Mutational analysis of a minibinder against GldH

The target is the gliding motility lipoprotein GldH from Rikenellaceae, and the sequence used may be a single domain of it.

Target sequence: MALCCMLLSAGCSGRPESRAVAVNPCGWKSVEEREVSFVNSDTVSLRELSVFAVTGGRCSAGCDSLPLEITVHTPDSLLFIERVVLPFGTDAAEGTVRQRTFRSHGVLRREGTYRFAVSHTSGTPVRGLRAVGIEITETEHGKR

Starting binder sequence: QEYNPEEGRKILSDDDDDDDLLDGVSFNVAYVNLGSDTRTYIFVDADNNKYVFDAALGASPKEIRKKLIAVIRKRQ

Here is the predicted structure of the unmutated complex.
Amino acid sequence: MALCCMLLSAGCSGRPESRAVAVNPCGWKSVEEREVSFVNSDTVSLRELSVFAVTGGRCSAGCDSLPLEITVHTPDSLLFIERVVLPFGTDAAEGTVRQRTFRSHGVLRREGTYRFAVSHTSGTPVRGLRAVGIEITETEHGKR
Amino acid sequence: QEYNPEEGRKILSDDDDDDDLLDGVSFNVAYVNLGSDTRTYIFVDADNNKYVFDAALGASPKEIRKKLIAVIRKRQ
């Protein structure tokens, strides 16, 4: 009984790797893409890809959710577009990280630089965010 | 963007003070803020709590560690 429970909990994810870039907390415009990059050397591990934003307290958020578009540029010049909605609270000044997975169990099949360009599709400048970023988590089983 | 995992290791490994507070804490990300001479740091603990704070671009690992400890204590 206890052994089965221990086995079920043994598959912990690896430590996350994140990149972030600042945005104007008083008006992040929809045309202002923000880009981060990762150099990949592991083409076999299963990955979880998440987008996140950091709240900024000086300028109040105007809405409860943030529609994002993530454009992924692969080392071999392929382009993929992912859309995700972040929950976006109305509280300011917290430095709170809001995060949502947009790709589960993916493999980065090429070595080299993956570029992630993040923009929003709200139609108006977004207030209350200090940064946006991408987080990649590796599973420990895939690193063998 | 700026990513420097070696800086994170220096911040966490360089002090004999407050070792219990930093147990399970690791560096997550840092980035330069718009229009200022500051960088934002995000550290994460074993429970996935994120700790966010700003430091001057020229701040030493010891100064950054001190700010990290202050943010962790504020949460208690």
């Amino acid at each position: 009984m206890a052994l089965c429970c221990m086995l079920l909990s043994a598959g912990c994810s690896g430590r996350p790797e994140s990149r972030a870039v600042a945005v104007n907390p008083c008006g992040w415009k929809s045309v202002e893409e923000r880009e981060v990059s990762f150099v990949n050397s592991d083409t076999v591990s299963l990955r979880e890809l998440s987008v996140f934003a950091v709240t900024g307290g000086r300028c109040s958020a105007g809405c409860d959710s943030l529609p994002l578009e993530i454009t992924v540029h692969t080392p071999d010049s392929l382009l993929f577009i992912e859309r995700v909605v972040l929950p976006f609270g109305t509280d300011a000044a917290e430095g709170t990280v809001r995060q949502r997975t947009f790709r589960s169990h993916g493999v980065l099949r090429r070595e080299g630089t993956y570029r992630f360009a993040v923009s929003h599709t709200s139609g108006t400048p977004v207030r209350g965010l200090r940064a946006v970023g991408i987080e990649i988590t590796e599973t420990e089983h895939g690193k063998r | 963007q700026e990513y420097n995992p070696e800086e994170g290791r220096k911040i966490l490994s360089d002090d004999d003070d407050d070792d219990d507070l930093l147990d399970g804490v690791s560096f997550n990300v840092a980035y330069v803020n718009l229009g200022s001479d500051t960088r934002t740091y995000i550290f994460v603990d074993a429970d996935n709590n994120k700790y966010v704070f700003d430091a001057a671009l020229g701040a030493s690992p010891k100064e950054i560690r001190k700010k990290l400890i202050a943010v962790i204590r504020k949460r208690q």

All structures and effects described here come from a structure prediction model rather than from measurement, and real binding may differ.

1. The first variant makes two mutations in the binder, V44Q in its second strand and A46E in the loop that follows. Neither Val44 nor Ala46 has a stable contact with the target. Predicted affinity increases, and the variant becomes the current lead, with both mutations carried forward. Gln44 only grazes the target's Pro16 and Glu135, and Glu46 makes no lasting contact. Polar residues may suit this edge of the binder, but such light contacts do not explain the gain, and neither mutation can be credited alone.

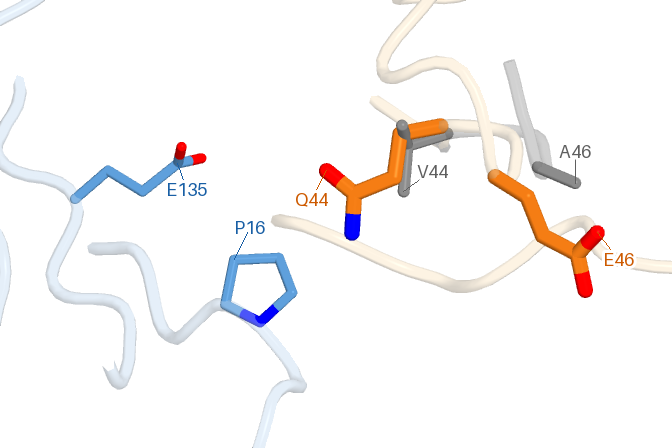
The V44Q and A46E sites with target Pro16 and Glu135; in all close-ups, old side chains are gray, new ones orange and target residues blue. Throughout, dashed lines are the polar contacts of just the one model drawn; the description keeps to bonds found in a majority of the models.

2. This variant combines V29A with Q44Y. Val29, in the binder's first strand, lies against target Ser18, Arg19 and Ala20, while Gln44 brushes target Pro16 and Glu135. The pair is strongly disfavored by the calculation, which no longer finds a reliable placement for the binder. Alanine lacks the two methyl groups with which valine can cover the target strand, and tyrosine may be too bulky for position 44. Either could be responsible.

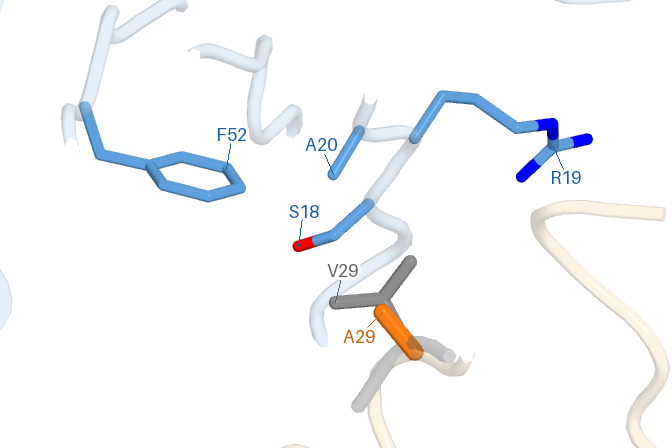
V29A, with the variant laid onto the earlier design's pose, beside target Ser18, Arg19, Ala20 and Phe52.

3. The mutation I42A shortens a side chain in the binder's second strand, where Ile42 rests on target Val97. It is predicted to be very harmful, and the model cannot settle on a bound arrangement. Removing most of an isoleucine probably leaves a gap in the hydrophobic packing. Branched residues also favor strand structure more than alanine does, so the binder's own sheet may suffer.

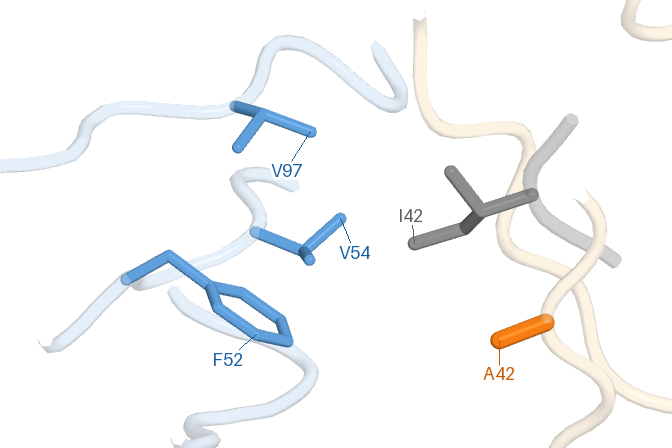
I42A with target Phe52, Val54 and Val97.

4. Next, Y31K replaces an aromatic ring in the binder's first strand with a flexible, positively charged side chain. Tyr31 sits on target Ala20, Ala22 and Ala131. Predicted affinity decreases sharply, and the position of the binder becomes uncertain. These alanines offer a nonpolar surface that a flat ring can cover. Lysine would probably cover it poorly, and its charge would have no partner among them.

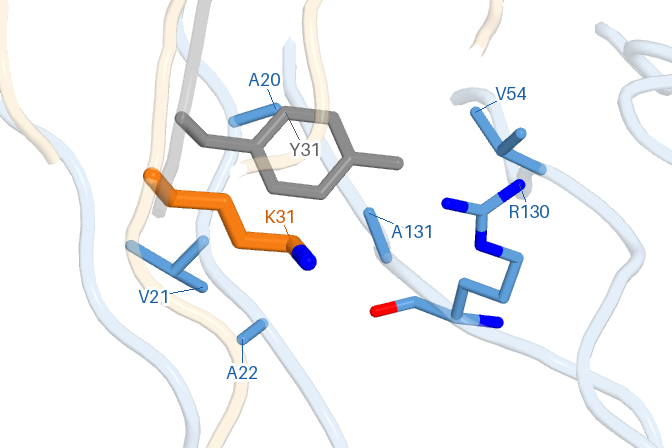
Y31K with target Ala20, Val21, Ala22, Val54, Arg130 and Ala131.

5. Two binder loops change together in Y3Q and L34A. In the current lead, Tyr3 has no consistent contact with the target, whereas Leu34 lies across target Ala22, Val23 and Asn24. The calculation disfavors this variant. Gln3 rests against target Arg19 and forms a hydrogen bond with it, and binder Thr40 gains a hydrogen bond to target Arg130, but Ala34 only just reaches target Ala22. The lost leucine packing may outweigh the new polar contacts, although the two mutations are not tested separately.

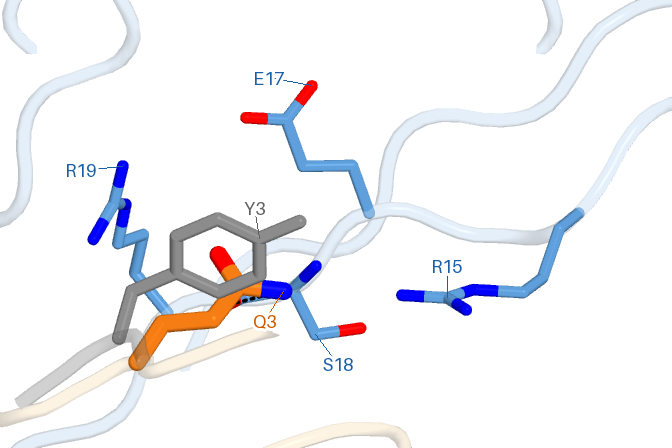
Y3Q with target Arg15, Glu17, Ser18 and Arg19.

6. Asp54, in the binder's third strand, forms a salt bridge with target Arg130. The mutation D54E keeps the negative charge and lengthens the side chain by one methylene group. The change is predicted to be harmful. Glu54 retains the salt bridge, but it also comes close to target Glu94. Repulsion between these two carboxylates is a likely cause, which suggests that the reach of an acidic residue matters here as well as its charge.

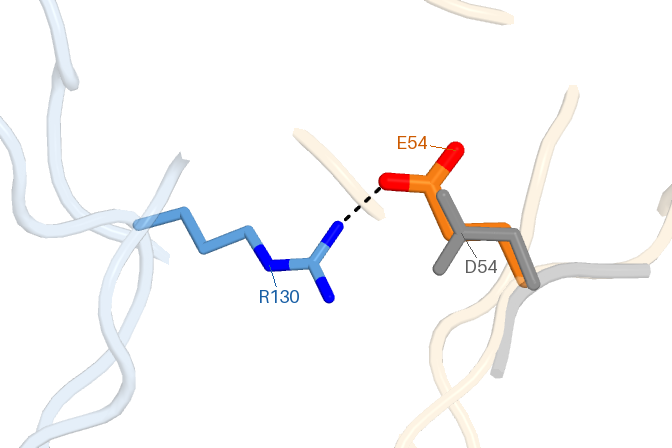
D54E with target Arg130.

7. At the same binder position, D54Y exchanges the aspartate that pairs with target Arg130 for a large, neutral ring. Here the decrease in predicted affinity is large, and no dependable model of the complex emerges. Tyrosine cannot form the salt bridge and may crowd the site. Taken with the glutamate result, this points to a preference for a short acidic side chain.

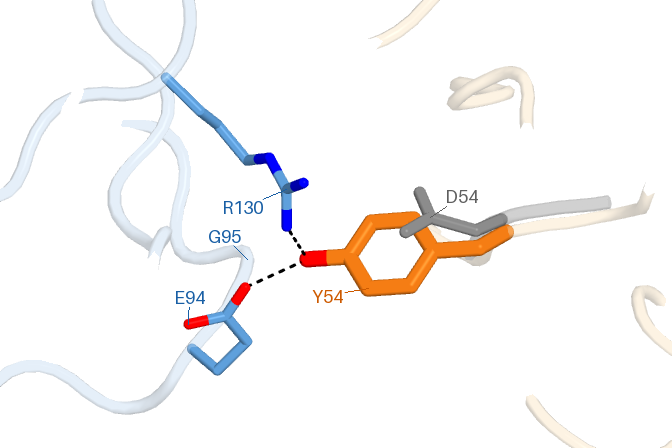
D54Y with target Glu94, Gly95 and Arg130.

8. The mutation Y31F removes only the hydroxyl group from binder Tyr31, whose ring contacts target Ala20, Ala22 and Ala131. It is strongly favored by the calculation, and the variant becomes the current lead. Phe31 keeps the contacts with Ala20 and Ala131, leaves Ala22, and now meets target Val54 and Arg130. Elsewhere, binder Thr40 gains a hydrogen bond to target Arg130, while binder Leu34 loses touch with target Asn24. Without a hydroxyl that needs water or a bonding partner, the ring can probably settle further into this largely nonpolar site. That reading also fits the poor result with lysine.

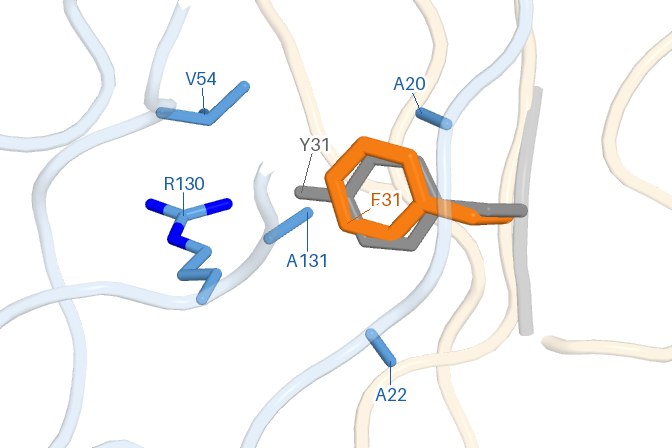
Y31F with target Ala20, Ala22, Val54, Arg130 and Ala131.

9. With I42R, a long, positively charged side chain replaces the binder isoleucine that contacts target Val97. Predicted affinity decreases steeply. Arg42 nevertheless packs against target Phe52 and Val97 and forms a salt bridge with target Glu135, while binder Lys50 loses its contact with Val97. The new salt bridge may not repay the cost of partly burying a charge and disturbing a neighbor. Both this result and that with alanine suggest that position 42 needs a branched hydrophobic residue.

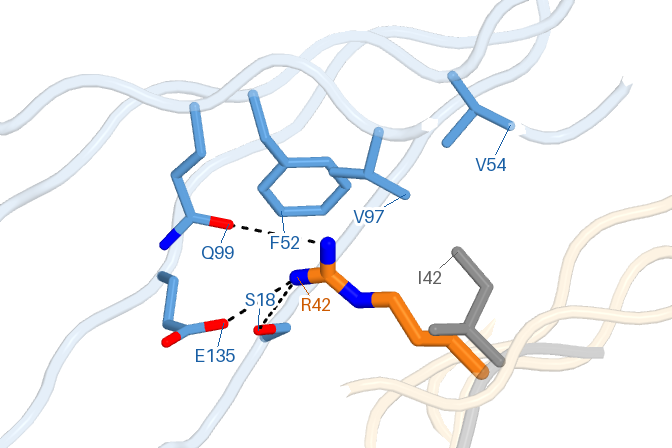
I42R with target Ser18, Phe52, Val54, Val97, Gln99 and Glu135.

10. The mutation K66R swaps one basic residue for another in the binder's second helix, where Lys66 has no stable contact with the target. It is predicted to be harmless but no help, so the current lead stands. Arg66 also stays clear of the target. Keeping the same charge away from the interface probably leaves the binding surface unchanged.

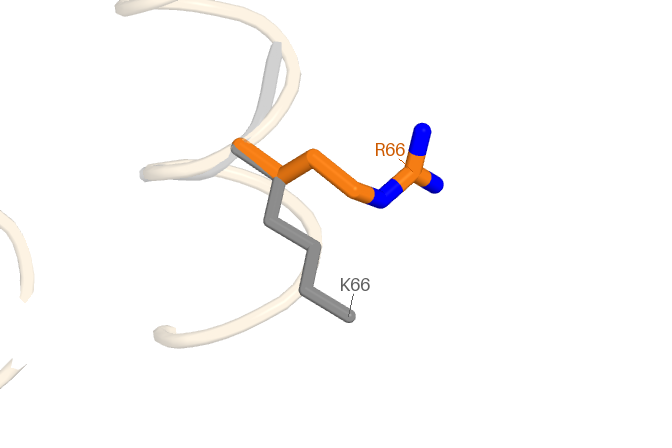
The K66R site, with no target residue close enough to be drawn.

11. Near the binder's N terminus, E2K reverses the charge of Glu2, a loop residue that lightly touches target Ala20. Predicted affinity is essentially unchanged, and the mutation is not kept. Lys2 lies against target Arg19, which also brings two positive charges together. The added packing and the repulsion may cancel, or charge may simply matter little at this end of the chain.

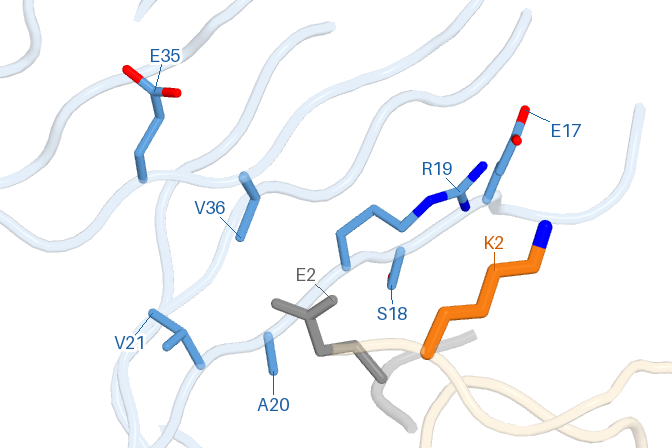
E2K with target Glu17, Ser18, Arg19, Ala20, Val21, Glu35 and Val36.

12. This variant pairs D20E with Q44V, which restores the binder's original valine. Binder Asp20 lies in a loop with no lasting target contact, and Gln44 now rests on target Pro16. The calculation neither favors nor disfavors the pair, and the current lead is retained. Glu20 makes no stable contact, and Val44 sits on Pro16 as glutamine does. Binder Asn28 loses a hydrogen bond to target Glu135, and binder Ile42 parts from target Val97. Unless the two mutations offset each other, neither these contacts nor a glutamine at position 44 appears essential.

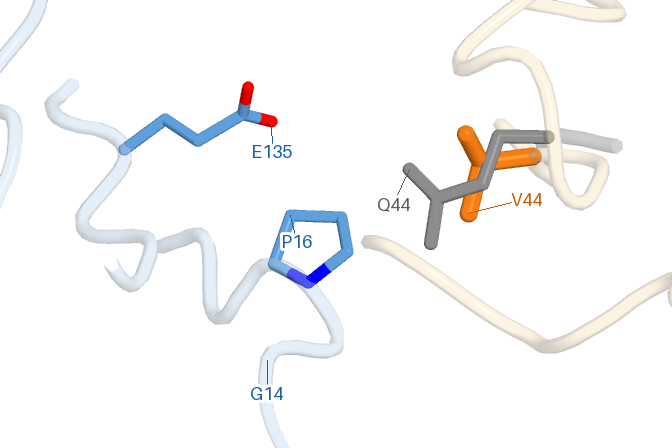
Q44V with target Gly14, Pro16 and Glu135.

13. The binder mutations E2I and F31D are made together. Glu2 only skims target Ala20, whereas Phe31 packs against target Ala20, Val54, Arg130 and Ala131. The combination is predicted to be severely harmful, leaving the model unsure where the binder sits. Aspartate removes the ring and places a charge on a mostly nonpolar patch, so it is a likely cause, in keeping with Y31K. A contribution from Ile2 cannot be excluded.

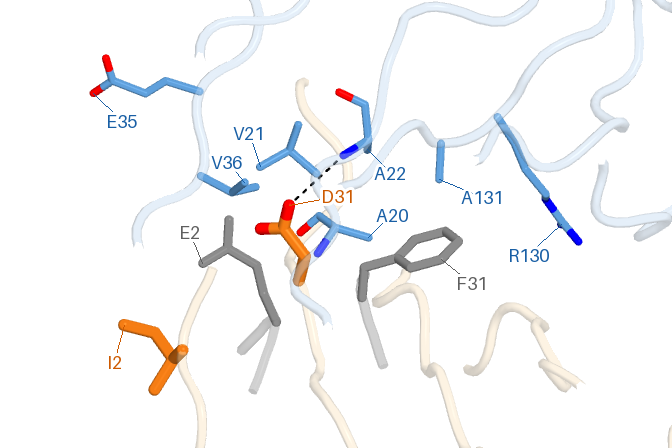
F31D and E2I with target Ala20, Val21, Ala22, Glu35, Val36, Arg130 and Ala131.

14. In the next variant, F31L accompanies T40K. Binder Phe31 covers target Ala20, Val54, Arg130 and Ala131, and Thr40, in the binder's second strand, forms a hydrogen bond with the same Arg130. The calculation heavily disfavors the pair and yields no trustworthy bound structure. Leucine is hydrophobic but lacks the broad face of a ring, while lysine would put a positive charge near the arginine. Either could account for the result, so leucine alone is not ruled out at position 31.

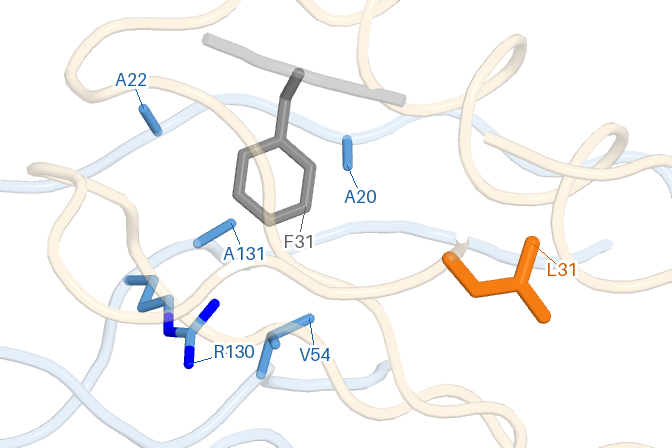
F31L, with the variant laid onto the earlier design's pose, beside target Ala20, Ala22, Val54, Arg130 and Ala131.

15. The mutation A30M enlarges the residue between Val29 and Phe31 in the binder's first strand. Ala30 has no consistent contact with the target. The change is predicted to be helpful, and this variant becomes the current lead. Met30 has no such contact either, although binder Leu34 regains its packing on target Asn24 and binder Ile42 loses its packing on target Val97. Side chains alternate between the two faces of a strand, so methionine probably points away from the target and may support the binder's own fold. The contacts alone do not explain the improvement.

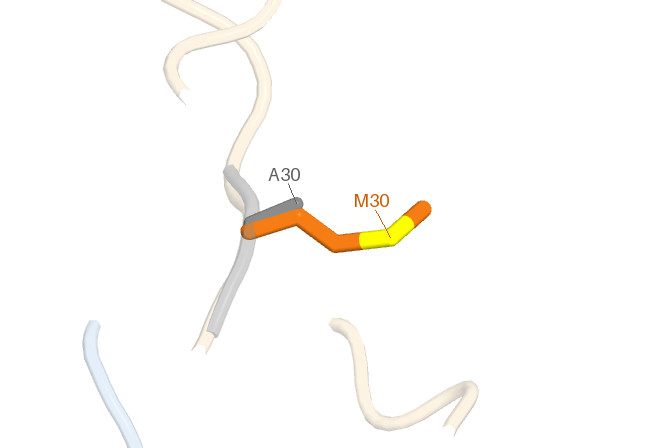
The A30M site, with no target residue near enough to be drawn.

16. With E2N, a shorter, neutral amide replaces binder Glu2, which makes only a glancing contact with target Ala20. A large decrease in predicted affinity follows. Asn2 packs against Ala20 and forms a hydrogen bond with its backbone. Its neighbor Gln1, however, loses its packing on target Arg19 and Val36 and its hydrogen bond to the backbone of target Ser37. Since lysine is tolerated at position 2, the loss of negative charge is an unlikely cause. More probably, the new bond draws the binder's N terminus out of a better arrangement.

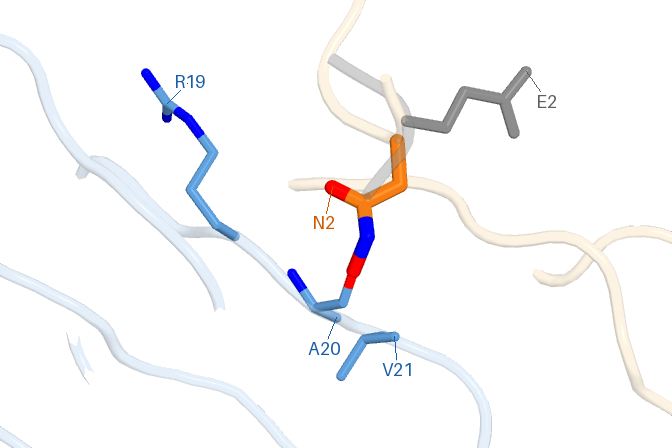
E2N with target Arg19, Ala20 and Val21.

17. The mutation L57I replaces a leucine with its isomer in the loop after the binder's third strand. Leu57 has no stable contact with the target. The variant is strongly disfavored by the calculation, and the binder is no longer placed with confidence. No direct contact accounts for this. Isoleucine branches closer to the backbone than leucine, and it may distort the loop or the binder's internal packing.

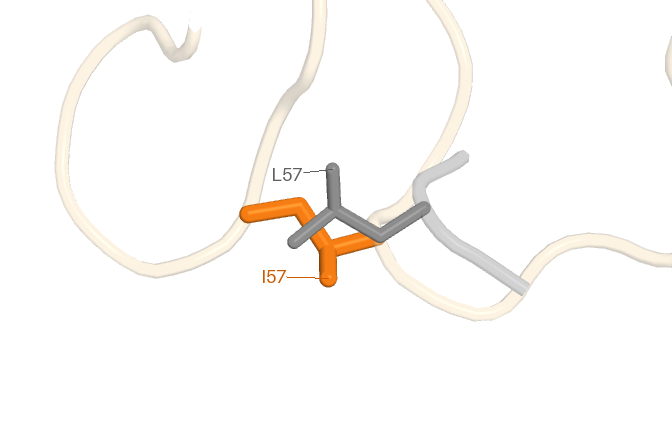
The L57I site, with no target residue close enough to be drawn.

18. Two prolines enter the binder with L34P and A56P. Leu34 packs against target Ala22, Val23 and Asn24, and its backbone forms a hydrogen bond with target Arg58. Ala56, in the third strand, has no lasting target contact. Together the mutations are predicted to be very harmful. Pro34 keeps only the contact with Ala22, the bond to Arg58 is gone, and Pro56 stays off the target. The reduced packing resembles that seen with L34A, but proline also restricts the backbone and lacks an amide hydrogen, so Pro56 could be damaging its strand as well.

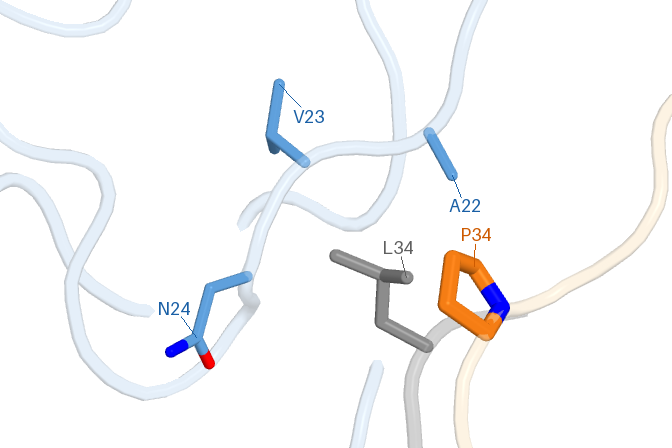
L34P with target Ala22, Val23 and Asn24.

19. The mutation N33E puts a longer, acidic side chain in the loop after the binder's first strand, where Asn33 grazes target Arg130. Predicted affinity decreases greatly. Glu33 lies against target Pro25 and Arg130 without forming a salt bridge, and binder Phe31 loses its contact with target Ala20. The glutamate may shift the loop enough to unseat the ring, a cost that its own contacts do not appear to recover.

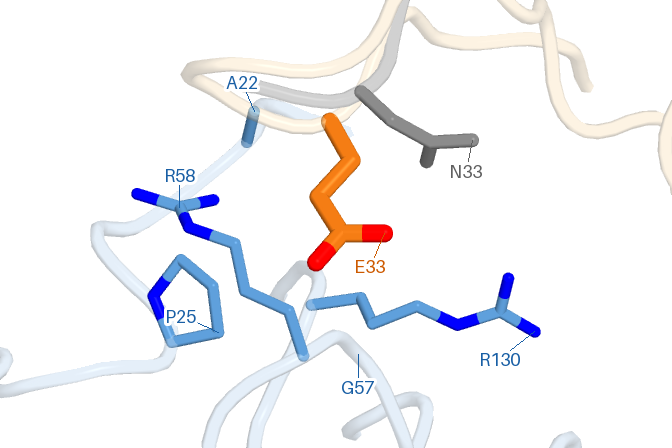
N33E with target Ala22, Pro25, Gly57, Arg58 and Arg130.

The best design overall is variant 15, which carries A30M, Y31F, V44Q and A46E. It is favored over the starting binder by a wide margin, and its interface is predicted with confidence.

Final binder sequence: QEYNPEEGRKILSDDDDDDDLLDGVSFNVMFVNLGSDTRTYIFQDEDNNKYVFDAALGASPKEIRKKLIAVIRKRQ

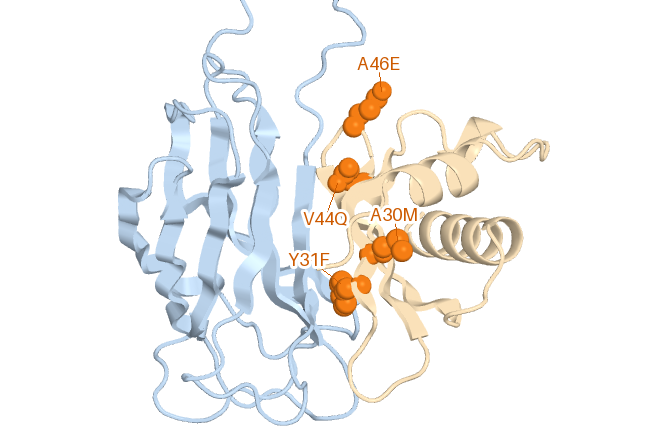
The whole final complex, with the target in pale blue, the binder in pale orange and the side chains that differ from the start as orange spheres.

Against GldH, the predictions favor a binder that lays hydrophobic side chains along the target segment from Ser18 to Asn24. The clearest preference is for phenylalanine at binder position 31, covering target Ala20, Val54, Arg130 and Ala131. Tyrosine is less favored there, and every variant with a charge at this position fares badly. Binder Val29 and Leu34 extend the packing on either side, although the evidence for each comes only from double mutations.

Around this patch, the favored design uses well-placed polar groups. Target Arg130 pairs with a short acid at binder position 54 and forms a hydrogen bond with binder Thr40. Target Glu135 meets binder Lys50 and Asn28, and Asn28 also bonds to target Ser18. Binder Gln1 holds the N terminus against target Arg19, Val36 and Ser37, and either glutamine or valine at binder position 44 can rest on target Pro16. The predictions also favor Met30, Ile42 and Leu57 in the binder, perhaps for structural support, since none has a steady target contact in the final model.

The changes to avoid, according to the calculation, are a longer or bulkier residue at binder position 54, a small or charged one at 42, glutamate at 33 and asparagine at 2. A new hydrogen bond or salt bridge is not favored when it comes at the expense of packing already in place.